# Reading a binder interface, one replacement at a time

The target is a Jacalin-related lectin from the winged pearl oyster, *Pteria penguin*; the sequence shown may be one domain of it. Lectins of this family are known for binding sugars.

Target sequence: MGFYVYIVLLSPCLLAMQADAVCTALSESYGGPGGLNRFDENALAKNGDIKEIELLCGRRVTAIRLRYGSVWGTLHGWKSPPGKSCARDWDVGVKVLYTLQPNEYVKGATITYDRFVNSLTLKTNMRQLPKCGKTTGSKTKSIDGRRLKYITGNSGCILDRIQFYWPSW

The site has two parts. One is an exposed strand, Gly93 to Thr99, whose side chains are mostly greasy, with Lys95 as the charged exception. The other is a group of loops that supplies Gln101, Arg127, Gln128, Leu129, Pro130, Lys131 and Lys134. Cys57 lies close by.

The binder is a minibinder of 67 residues.

Starting binder sequence: MGYKIPIKLDGNQNIVAEAPEPKHYVEFLRDNGLSESQIIEQLKSNKELKKYFTDEEIEKIVKEALK

Predicted starting complex, target first:
């Protein structure tokens, strides 16, 4: 009886992608090396669970912003470097606001990417949110069965790369 | 600039979109798997758009955006 429980506890890292996801709560980076504006929302996550998700959805994922409890993070993307205009090379896209219901959380994502975050489809325990971004990247990652706590990454005129923090429970 | 539109994908989803013109909503809905007729029906039932557009204008907007 105790030996059986011990065996179950010893294998948390044997799940698909588990060496990275289960044993390391911060995901791999999805996207490319660009984007001068680094973001890390670990401190913001102390304000509470993610309650709202704002996306700018154009040819790619143009920007993302999250509300943690009652506190909004900044918009990550659509920020011109000095003397430049994002509209010259990029599109602002459609702004889409998702308000999560009580007890709703992001349990997964499907990301396509190459040099940028090309498309993002978030999935909650209650629904699949609309796909953001028209371009299919050459690389694909699908994550499920988690609970998103916060994001990190890099951005500029668009979202260049993103990581998801998926703590174990 | 834009119109704030409640969007239904897979039922009651608490989703609000904002874009400069209605054609951007049409393209977003198409890219998310809705047919022309489904897009027309959703936009015709949208009270915010109905403040500015007739059913006939909505049908024209959708058909032009999907050309």
């Amino acid at each position: 009886m105790g030996f059986y429980v011990y065996i179950v506890l010893l294998s948390p890292c044997l799940l698909a992608m588990q060496a990275d996801a289960v044993c390391t709560a911060l995901s791999e980076s999805y996207g490319g090396p660009g984007g001068l504006n680094r973001f890390d929302e670990n401190a913001l996550a102390k304000n509470g669970d993610i309650k709202e998700i704002e996306l700018l959805c154009g040819r790619r994922v143009t920007a993302i912003r999250l509300r943690y409890g009652s506190v909004w993070g900044t918009l990550h993307g659509w920020k011109s470097p000095p003397g430049k205009s994002c509209a010259r090379d990029w599109d602002v896209g459609v702004k889409v606001l998702y308000t999560l219901q009580p007890n709703e959380y992001v349990k997964g994502a499907t990301i396509t990417y190459d040099r940028f975050v090309n498309s993002l489809t978030l999935k909650t325990n209650m629904r699949q949110l609309p796909k953001c971004g028209k371009t299919t990247g050459s690389k694909t990652k699908s994550i499920d069965g988690r609970r998103l706590k916060y994001i990190t990454g890099n951005s500029g005129c668009i979202l260049d790369r993103i990581q998801f923090y998926w703590p174990s429970w | 600039m834009g119109y704030k539109i409640p969007i239904k994908l897979d039922g009651n989803q608490n989703i609000v979109a904002e874009a400069p013109e209605p054609k951007h909503y049409v393209e977003f809905l198409r890219d998310n798997g809705l047919s022309e007729s489904q897009i027309i029906e959703q936009l015709k039932s949208n009270k915010e758009l109905k403040k500015y557009f007739t059913d006939e204008e909505i049908e024209k907007i959708v058909k032009e955006a999907l050309k």

Strand 2 of the binder runs alongside the target's strand. Backbone hydrogen bonds link binder Asn14 to target Thr99, Val16 to Leu97, and Glu18 to Lys95. Glu18 also forms a salt bridge with Lys95. Binder Leu9, Ile15 and Phe28 form a greasy patch around target Pro130, and Glu27 on helix 1 pairs with target Lys134.

Structures and binding outcomes alike are computed here, and no experiment has tested them. Each mutant is compared with the reference, the best design so far, which at first is the starting design.

## 1. A19M

Binder Ala19 sits on strand 2 and rests against target Val94. What happens if A19M puts a longer, greasy side chain there?

The mutant ranks far lower, and the reference stays as it is. Alanine makes a small, greasy contact with Val94. The model does not place Met19 with confidence, so its new contacts cannot be read. A likely reason is size: methionine may be too large for a space that alanine fits.

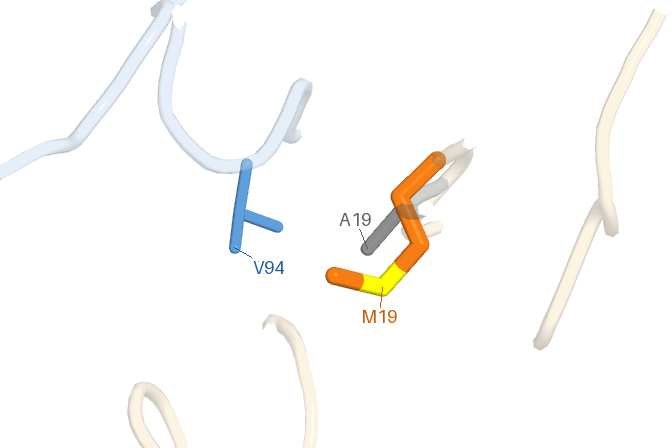
Close-up of A19M, with the old side chain in gray, the new one in orange and target Val94 in blue. The close-ups each come from a single predicted structure, whose polar contacts are dashed; the text follows the consensus of the predictions, so the two can differ.

## 2. N14I

Binder Asn14, in the loop before strand 2, bonds backbone to backbone with target Thr99 and also touches it with its side chain. Can a greasy residue serve here, as in N14I?

The mutant is expected to be a weaker binder, so asparagine stays. The position of Ile14 is uncertain in the model, which leaves the fate of the Thr99 contacts open. Isoleucine is bulkier than asparagine and has no polar group, and either difference may count against it beside a polar threonine.

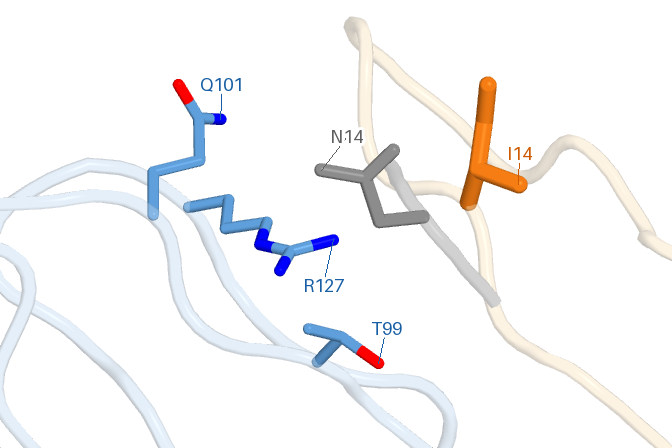
Close-up of N14I laid onto the earlier design's pose, with target Thr99, Gln101 and Arg127.

## 3. Q13T/N14H

Binder Gln13 makes a hydrogen bond to target Arg127 through its own backbone, next to Asn14 and its Thr99 contacts. How does the loop take two replacements at once, Q13T/N14H?

This mutant ranks lower, and neither replacement is kept. Both new side chains lack a confident placement. The pair was tested together, so the drop cannot be assigned to one of them. Histidine is bulkier than asparagine, as isoleucine is, so position 14 may again be the sensitive one.

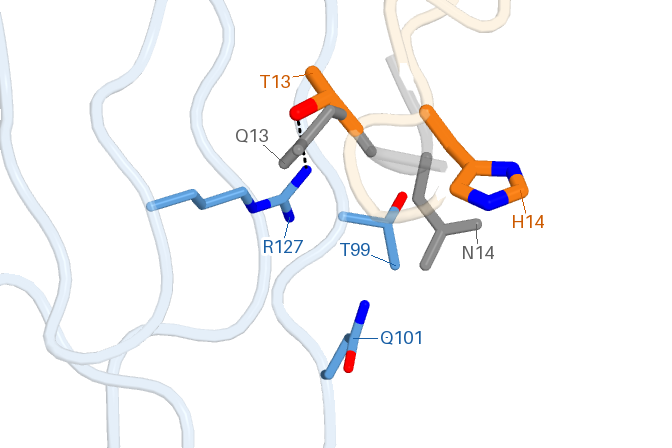
Close-up of Q13T and N14H, with target Thr99, Gln101 and Arg127.

## 4. E18D

Binder Glu18, on strand 2, pairs with target Lys95 through both its backbone and its charged side chain. Does it matter if E18D keeps the charge but shortens the side chain?

It does in the predictions: the mutant ranks lower, and the reference keeps Glu18. Asp18 has no confident placement, so it is unclear whether the salt bridge survives. Aspartate carries the same negative charge on a shorter side chain, so reach toward Lys95 is the probable difference.

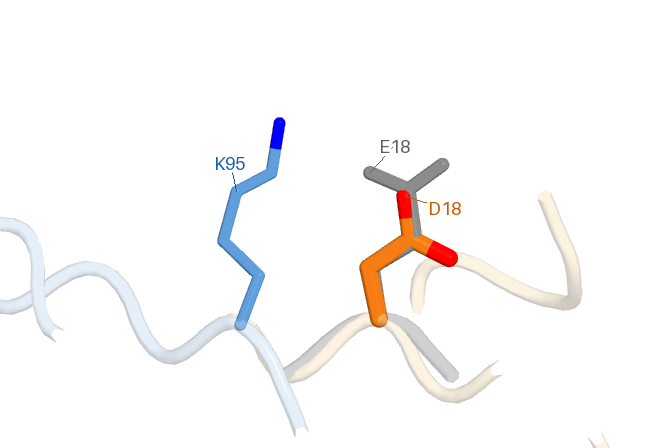
Close-up of E18D, with target Lys95.

## 5. V16I/V26A

Binder Val16 bonds backbone to backbone with target Leu97 from the middle of strand 2, while Val26 on helix 1 has no lasting contact with the target. What does V16I/V26A do?

The mutant ranks higher and becomes the new reference, with both replacements carried forward. Ile16 keeps the Leu97 backbone bond, and Ala26 still has no lasting contact. Elsewhere, Asn12 now packs against Pro130, Ile15 reaches Val96, and Asp31 forms a salt bridge with Lys134. In exchange, the backbone bonds from Gln13 to Arg127 and from Asn14 to Thr99 are lost, as is the Glu27 salt bridge with Lys134. With gains and losses this mixed, the contacts do not explain the improvement, and the two replacements share the credit.

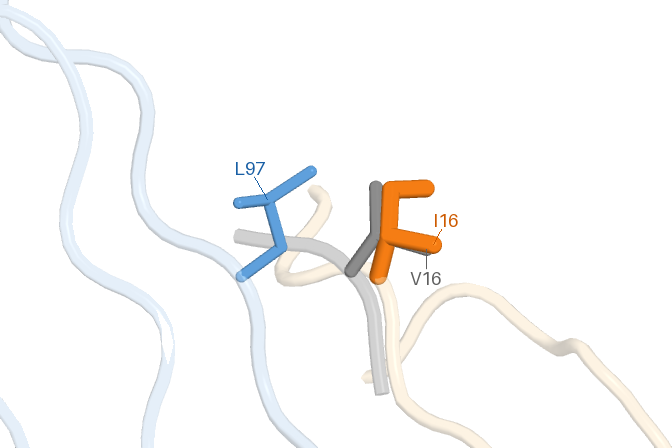
Close-up of V16I, with target Leu97.

## 6. G11D/I15V/R30F

Three binder positions change together here. Gly11 lightly contacts target Arg127, Ile15 packs against Val96, Tyr98 and Pro130, and Arg30 sits near Lys134, which has the same charge. Does G11D/I15V/R30F improve on them?

The mutant ranks far lower, and none of the three is kept. The model places none of the new side chains confidently, and the test does not separate them. Valine is smaller than isoleucine, so it may cover the greasy patch less well, but that is only one candidate cause.

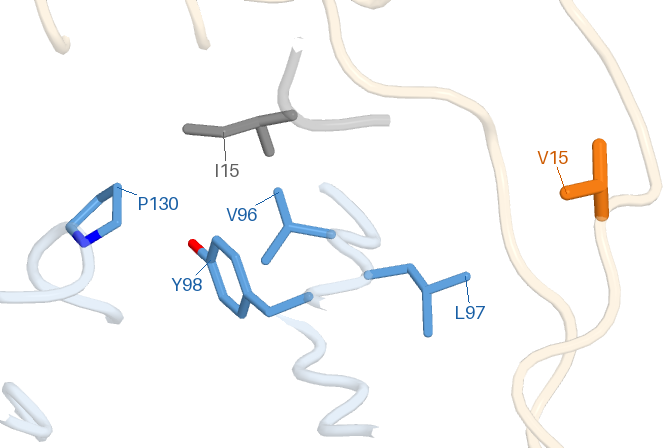
Close-up of I15V laid onto the earlier design's pose, with target Val96, Leu97, Tyr98 and Pro130.

## 7. Q13T/P20K/H24Y

In the reference, binder Gln13 has no lasting target contact, Pro20 lightly meets Val92 and Gly93, and His24 on helix 1 lightly meets Val94. What follows from Q13T/P20K/H24Y?

A stronger binder is expected, and all three replacements enter the reference. Their own contacts are modest: Thr13 lightly meets Arg127, Lys20 has no steady partner, and Tyr24 lightly meets Gly93 and Val94. Around them, Asn14 regains its backbone bond and its packing with Thr99, and Glu27 regains its salt bridge with Lys134. Asn12 loses its packing on Pro130, Ile15 on Val96, and Asn32 on Lys131. The restored polar and charged pairings may help, though no single replacement can claim the gain.

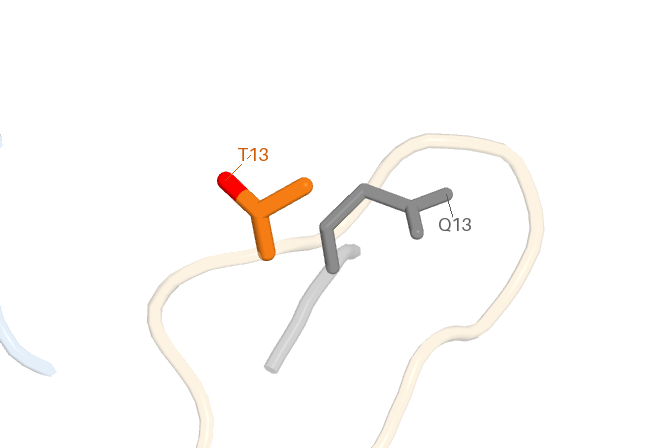
Close-up of Q13T, where no target residue is close enough to be drawn.

## 8. E27K

Binder Glu27 on helix 1 forms a salt bridge with target Lys134. What if E27K reverses its charge?

The mutant ranks level with the reference, which keeps Glu27. The salt bridge disappears and Lys27 finds no steady partner. Asn14 also loses its backbone bond and packing with Thr99. Against that, Ile15 packs on Val96, Tyr25 packs on Val94, and Asp31 makes a hydrogen bond to Lys131 through its own backbone. A lysine facing a lysine should be unfavorable, so these new contacts may offset the loss.

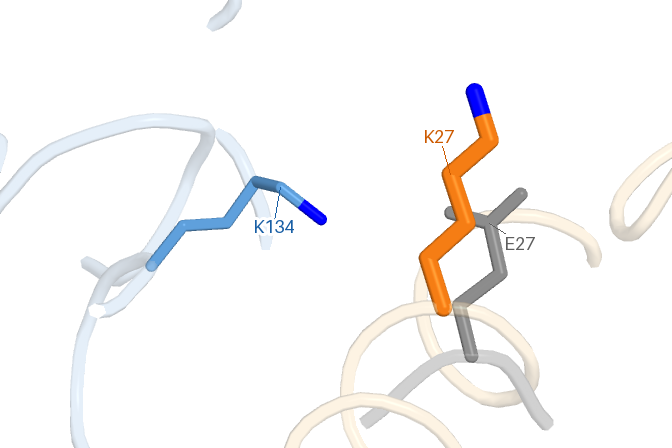
Close-up of E27K, with target Lys134.

## 9. L9K

Binder Leu9, in a loop, packs against target Pro130. Can a long but charged side chain replace it, as in L9K?

The mutant ranks far lower, so leucine remains. Lys9 makes no steady contact, and the packing on Pro130 is gone. Asn12 also loses its side-chain hydrogen bond to the backbone of Gln128, and Ala19 its packing on Val94, while Asn32 gains packing on Lys131. The likely cause is that a charged group is a poor substitute for a greasy one against proline.

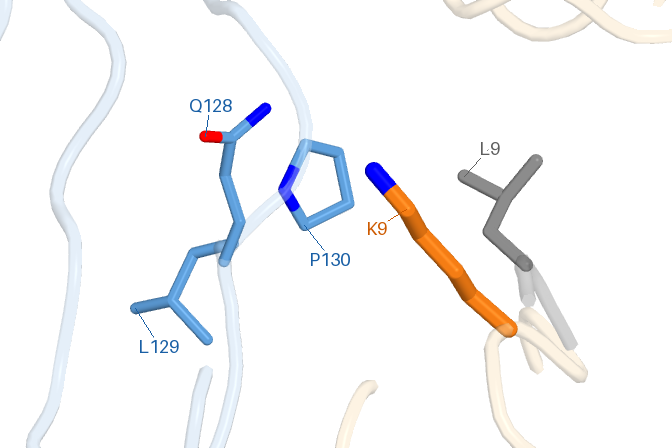
Close-up of L9K, with target Gln128, Leu129 and Pro130.

## 10. Y25F

Binder Tyr25, on helix 1, makes a light contact with target Val94. Does its hydroxyl group matter, given that Y25F removes little else?

The mutant ranks higher, and Phe25 joins the reference. The light contact with Val94 remains, and the only listed change is that Asn14 no longer packs on Thr99. The contacts therefore do not account for the gain. One possibility is that a purely greasy ring suits the surroundings of Val94 better.

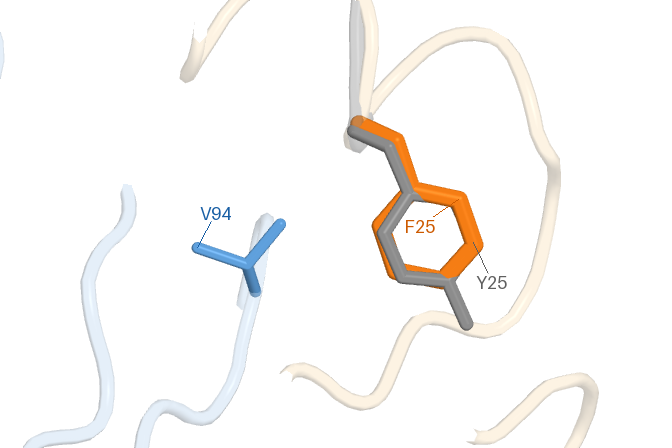
Close-up of Y25F, with target Val94.

## 11. F25S

Phe25 now lightly touches target Val94. Is the ring needed, or will the small, polar side chain of F25S do?

The mutant is expected to be a far weaker binder, and Phe25 stays. Ser25 has no steady contact with the target. Glu18 loses both its packing and its salt bridge with Lys95, and Ala19 loses its packing on Val94. Ile7 does gain packing on Val94, and Lys20 gains a backbone-to-backbone bond with Gly93. Serine is probably too small and too polar to replace a greasy ring.

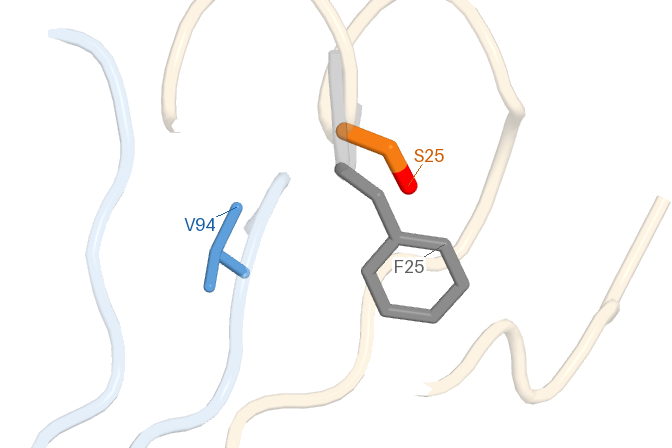
Close-up of F25S, with target Val94.

## 12. I15T/A17E/F25L

Binder Ile15 packs on target Tyr98 and Pro130, Ala17 lightly meets Lys95 and Val96, and Phe25 lightly meets Val94. How does I15T/A17E/F25L compare?

It ranks far lower, and the reference is unchanged. None of the new side chains has a confident placement, and the three effects cannot be separated. Threonine is more polar than isoleucine, which may weaken the greasy patch at Pro130.

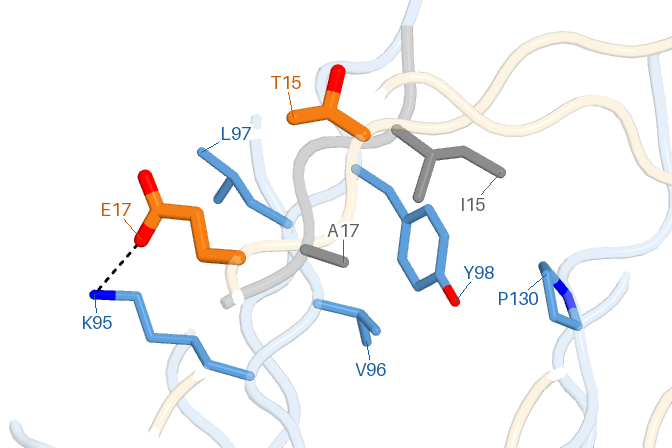
Close-up of I15T and A17E, with target Lys95, Val96, Leu97, Tyr98 and Pro130.

## 13. I15Q/Y24W/F28Q

Binder Ile15 packs on target Tyr98 and Pro130, Tyr24 on Gly93, and Phe28 on Val94, Val96 and Pro130. Can I15Q/Y24W/F28Q hold these surfaces?

The predictions say no: the mutant ranks far lower, and nothing is carried forward. The new side chains are not placed with confidence. Two greasy residues become polar glutamines, which is a plausible reason for the fall, but Y24W cannot be judged apart from them.

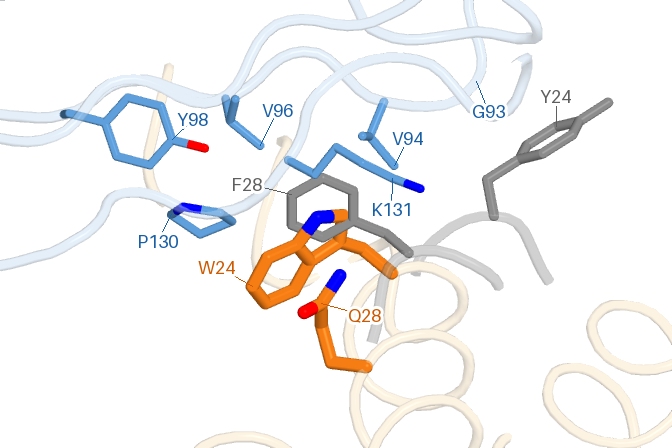
Close-up of Y24W and F28Q laid onto the earlier design's pose, with target Gly93, Val94, Val96, Tyr98, Pro130 and Lys131.

## 14. I16L

Binder Ile16 bonds backbone to backbone with target Leu97. Does the shape of its side chain matter, as I16L asks?

Hardly, it seems: the mutant ranks about even, and the reference keeps isoleucine. Leu16 retains the backbone bond and adds packing on Leu97, while Ala19 loses its packing on Val94. The two side chains are equally greasy and similar in size, which fits the even result.

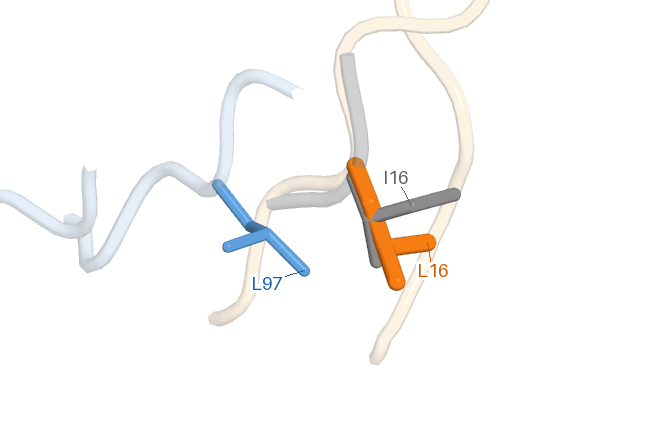
Close-up of I16L, with target Leu97.

## 15. K4R/K44T

Binder Lys4, on strand 1, and Lys44, on helix 2, have no steady target contact. Does K4R/K44T change anything?

There is no clear difference in rank, and neither replacement is kept. Arg4 lightly meets target Leu97, and Thr44 touches nothing steadily. Positions with so little contact probably have little direct say in binding.

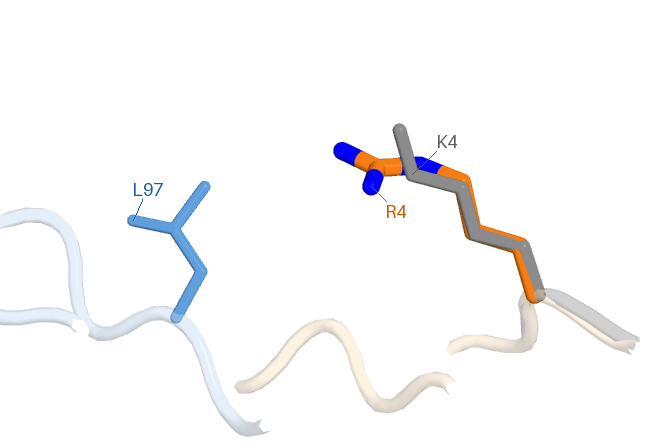
Close-up of K4R, with target Leu97.

## 16. I16Q/A19V/F25T

Binder Ile16 holds target Leu97 by a backbone bond, Ala19 packs on Val94, and Phe25 lightly meets Val94. What if I16Q/A19V/F25T changes all three side chains?

The mutant ranks far lower, and the reference stands. Yet the contacts look almost intact: Gln16 keeps the backbone bond, Val19 still packs on Val94, Thr25 still meets it lightly, and Asn14 gains packing on Thr99. The contacts alone do not explain the drop. Two greasy side chains turn polar, which may carry a cost, but the replacements are not tested apart.

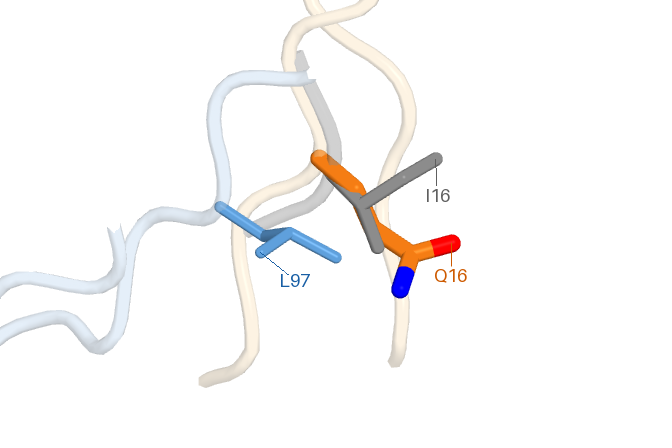
Close-up of I16Q, with target Leu97.

## 17. G2I/L9I/N46D

Binder Leu9 packs on target Pro130, while Gly2 and Asn46, both in loops, have no steady target contact. What does G2I/L9I/N46D bring?

The mutant ranks higher and becomes the reference, with all three replacements carried forward. Ile9 still packs on Pro130, and Ile2 and Asp46 remain without steady contact. Thr13 gains a hydrogen bond to Gln101, and Asn14 again packs on Thr99. Asn12 loses a hydrogen bond to Arg127, and Ala19 its packing on Val94. The new polar contacts in the loop may contribute, but the credit stays shared.

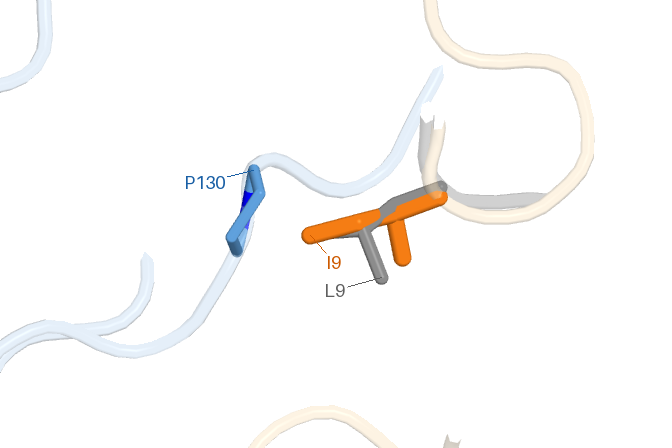
Close-up of L9I, with target Pro130.

## 18. F28L

Binder Phe28, on helix 1, packs on target Cys57, Val94, Val96 and Pro130. Can a smaller greasy residue without a ring, as in F28L, cover the same ground?

The mutant ranks lower, and Phe28 stays. Leu28 keeps only the packing on Val94, though Asn12 gains packing on Arg127. Leucine probably lacks the bulk to cover what the aromatic ring covers.

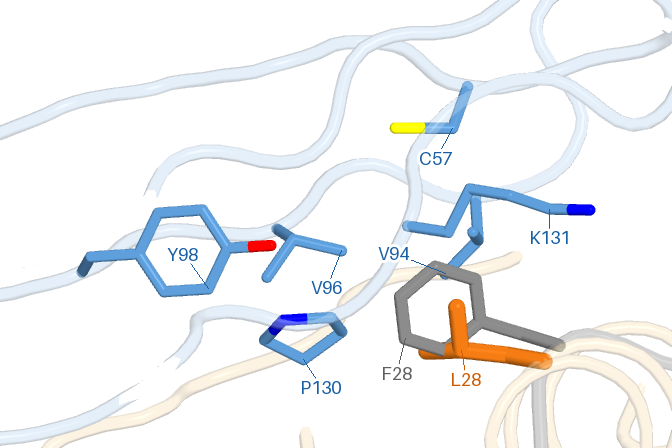
Close-up of F28L, with target Cys57, Val94, Val96, Tyr98, Pro130 and Lys131.

## The design that ranks highest

The best design is the G2I/L9I/N46D mutant, which also carries V16I, V26A, Q13T, P20K, H24Y and Y25F. It ranks far higher than the starting design, and its modeled interface is confident.

Final binder sequence: MIYKIPIKIDGNTNIIAEAKEPKYFAEFLRDNGLSESQIIEQLKSDKELKKYFTDEEIEKIVKEALK

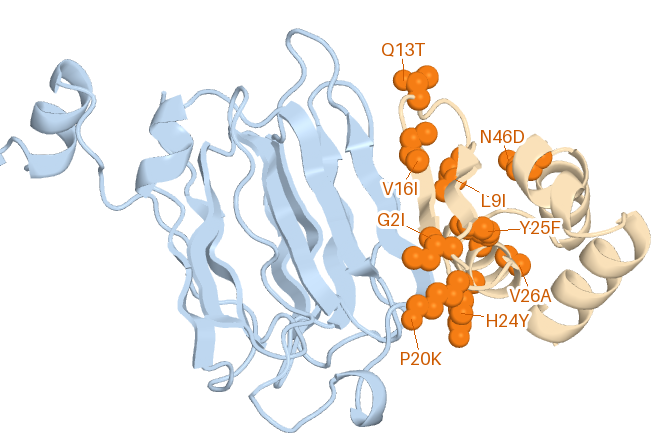
The whole final complex, with the target in pale blue, the binder in pale orange and the side chains that differ from the start as orange spheres.

## What this target wants from a binder

The predictions favor a binder strand paired with the target's strand, with backbone bonds from binder positions 14, 16 and 18 to Thr99, Leu97 and Lys95. Position 18 needs glutamate, since the shorter aspartate ranks lower. Position 14 favors asparagine: isoleucine alone ranks lower, and histidine does so alongside Q13T. At position 16, isoleucine and leucine do equally well, while glutamine appears only in a group that falls.

Around Pro130 the site favors greasy side chains. Position 9 accepts leucine or isoleucine but not lysine. Position 28 favors phenylalanine over leucine. Position 15 probably needs isoleucine, though each alternative there was tried alongside other changes.

Near Val94, position 25 favors phenylalanine over tyrosine, and clearly over serine. Position 19 favors a small residue, as methionine ranks far lower; valine is untested on its own. The salt bridge from Glu27 to Lys134 looks dispensable, because reversing that charge leaves the rank unchanged. Arg30 still sits near the like-charged Lys134 in the final design, and the one replacement tried there, within a group, does not show whether removing it would help.

What the predictions advise against is a charged or small polar side chain in the greasy patch, and extra bulk where the strand passes close to Val94.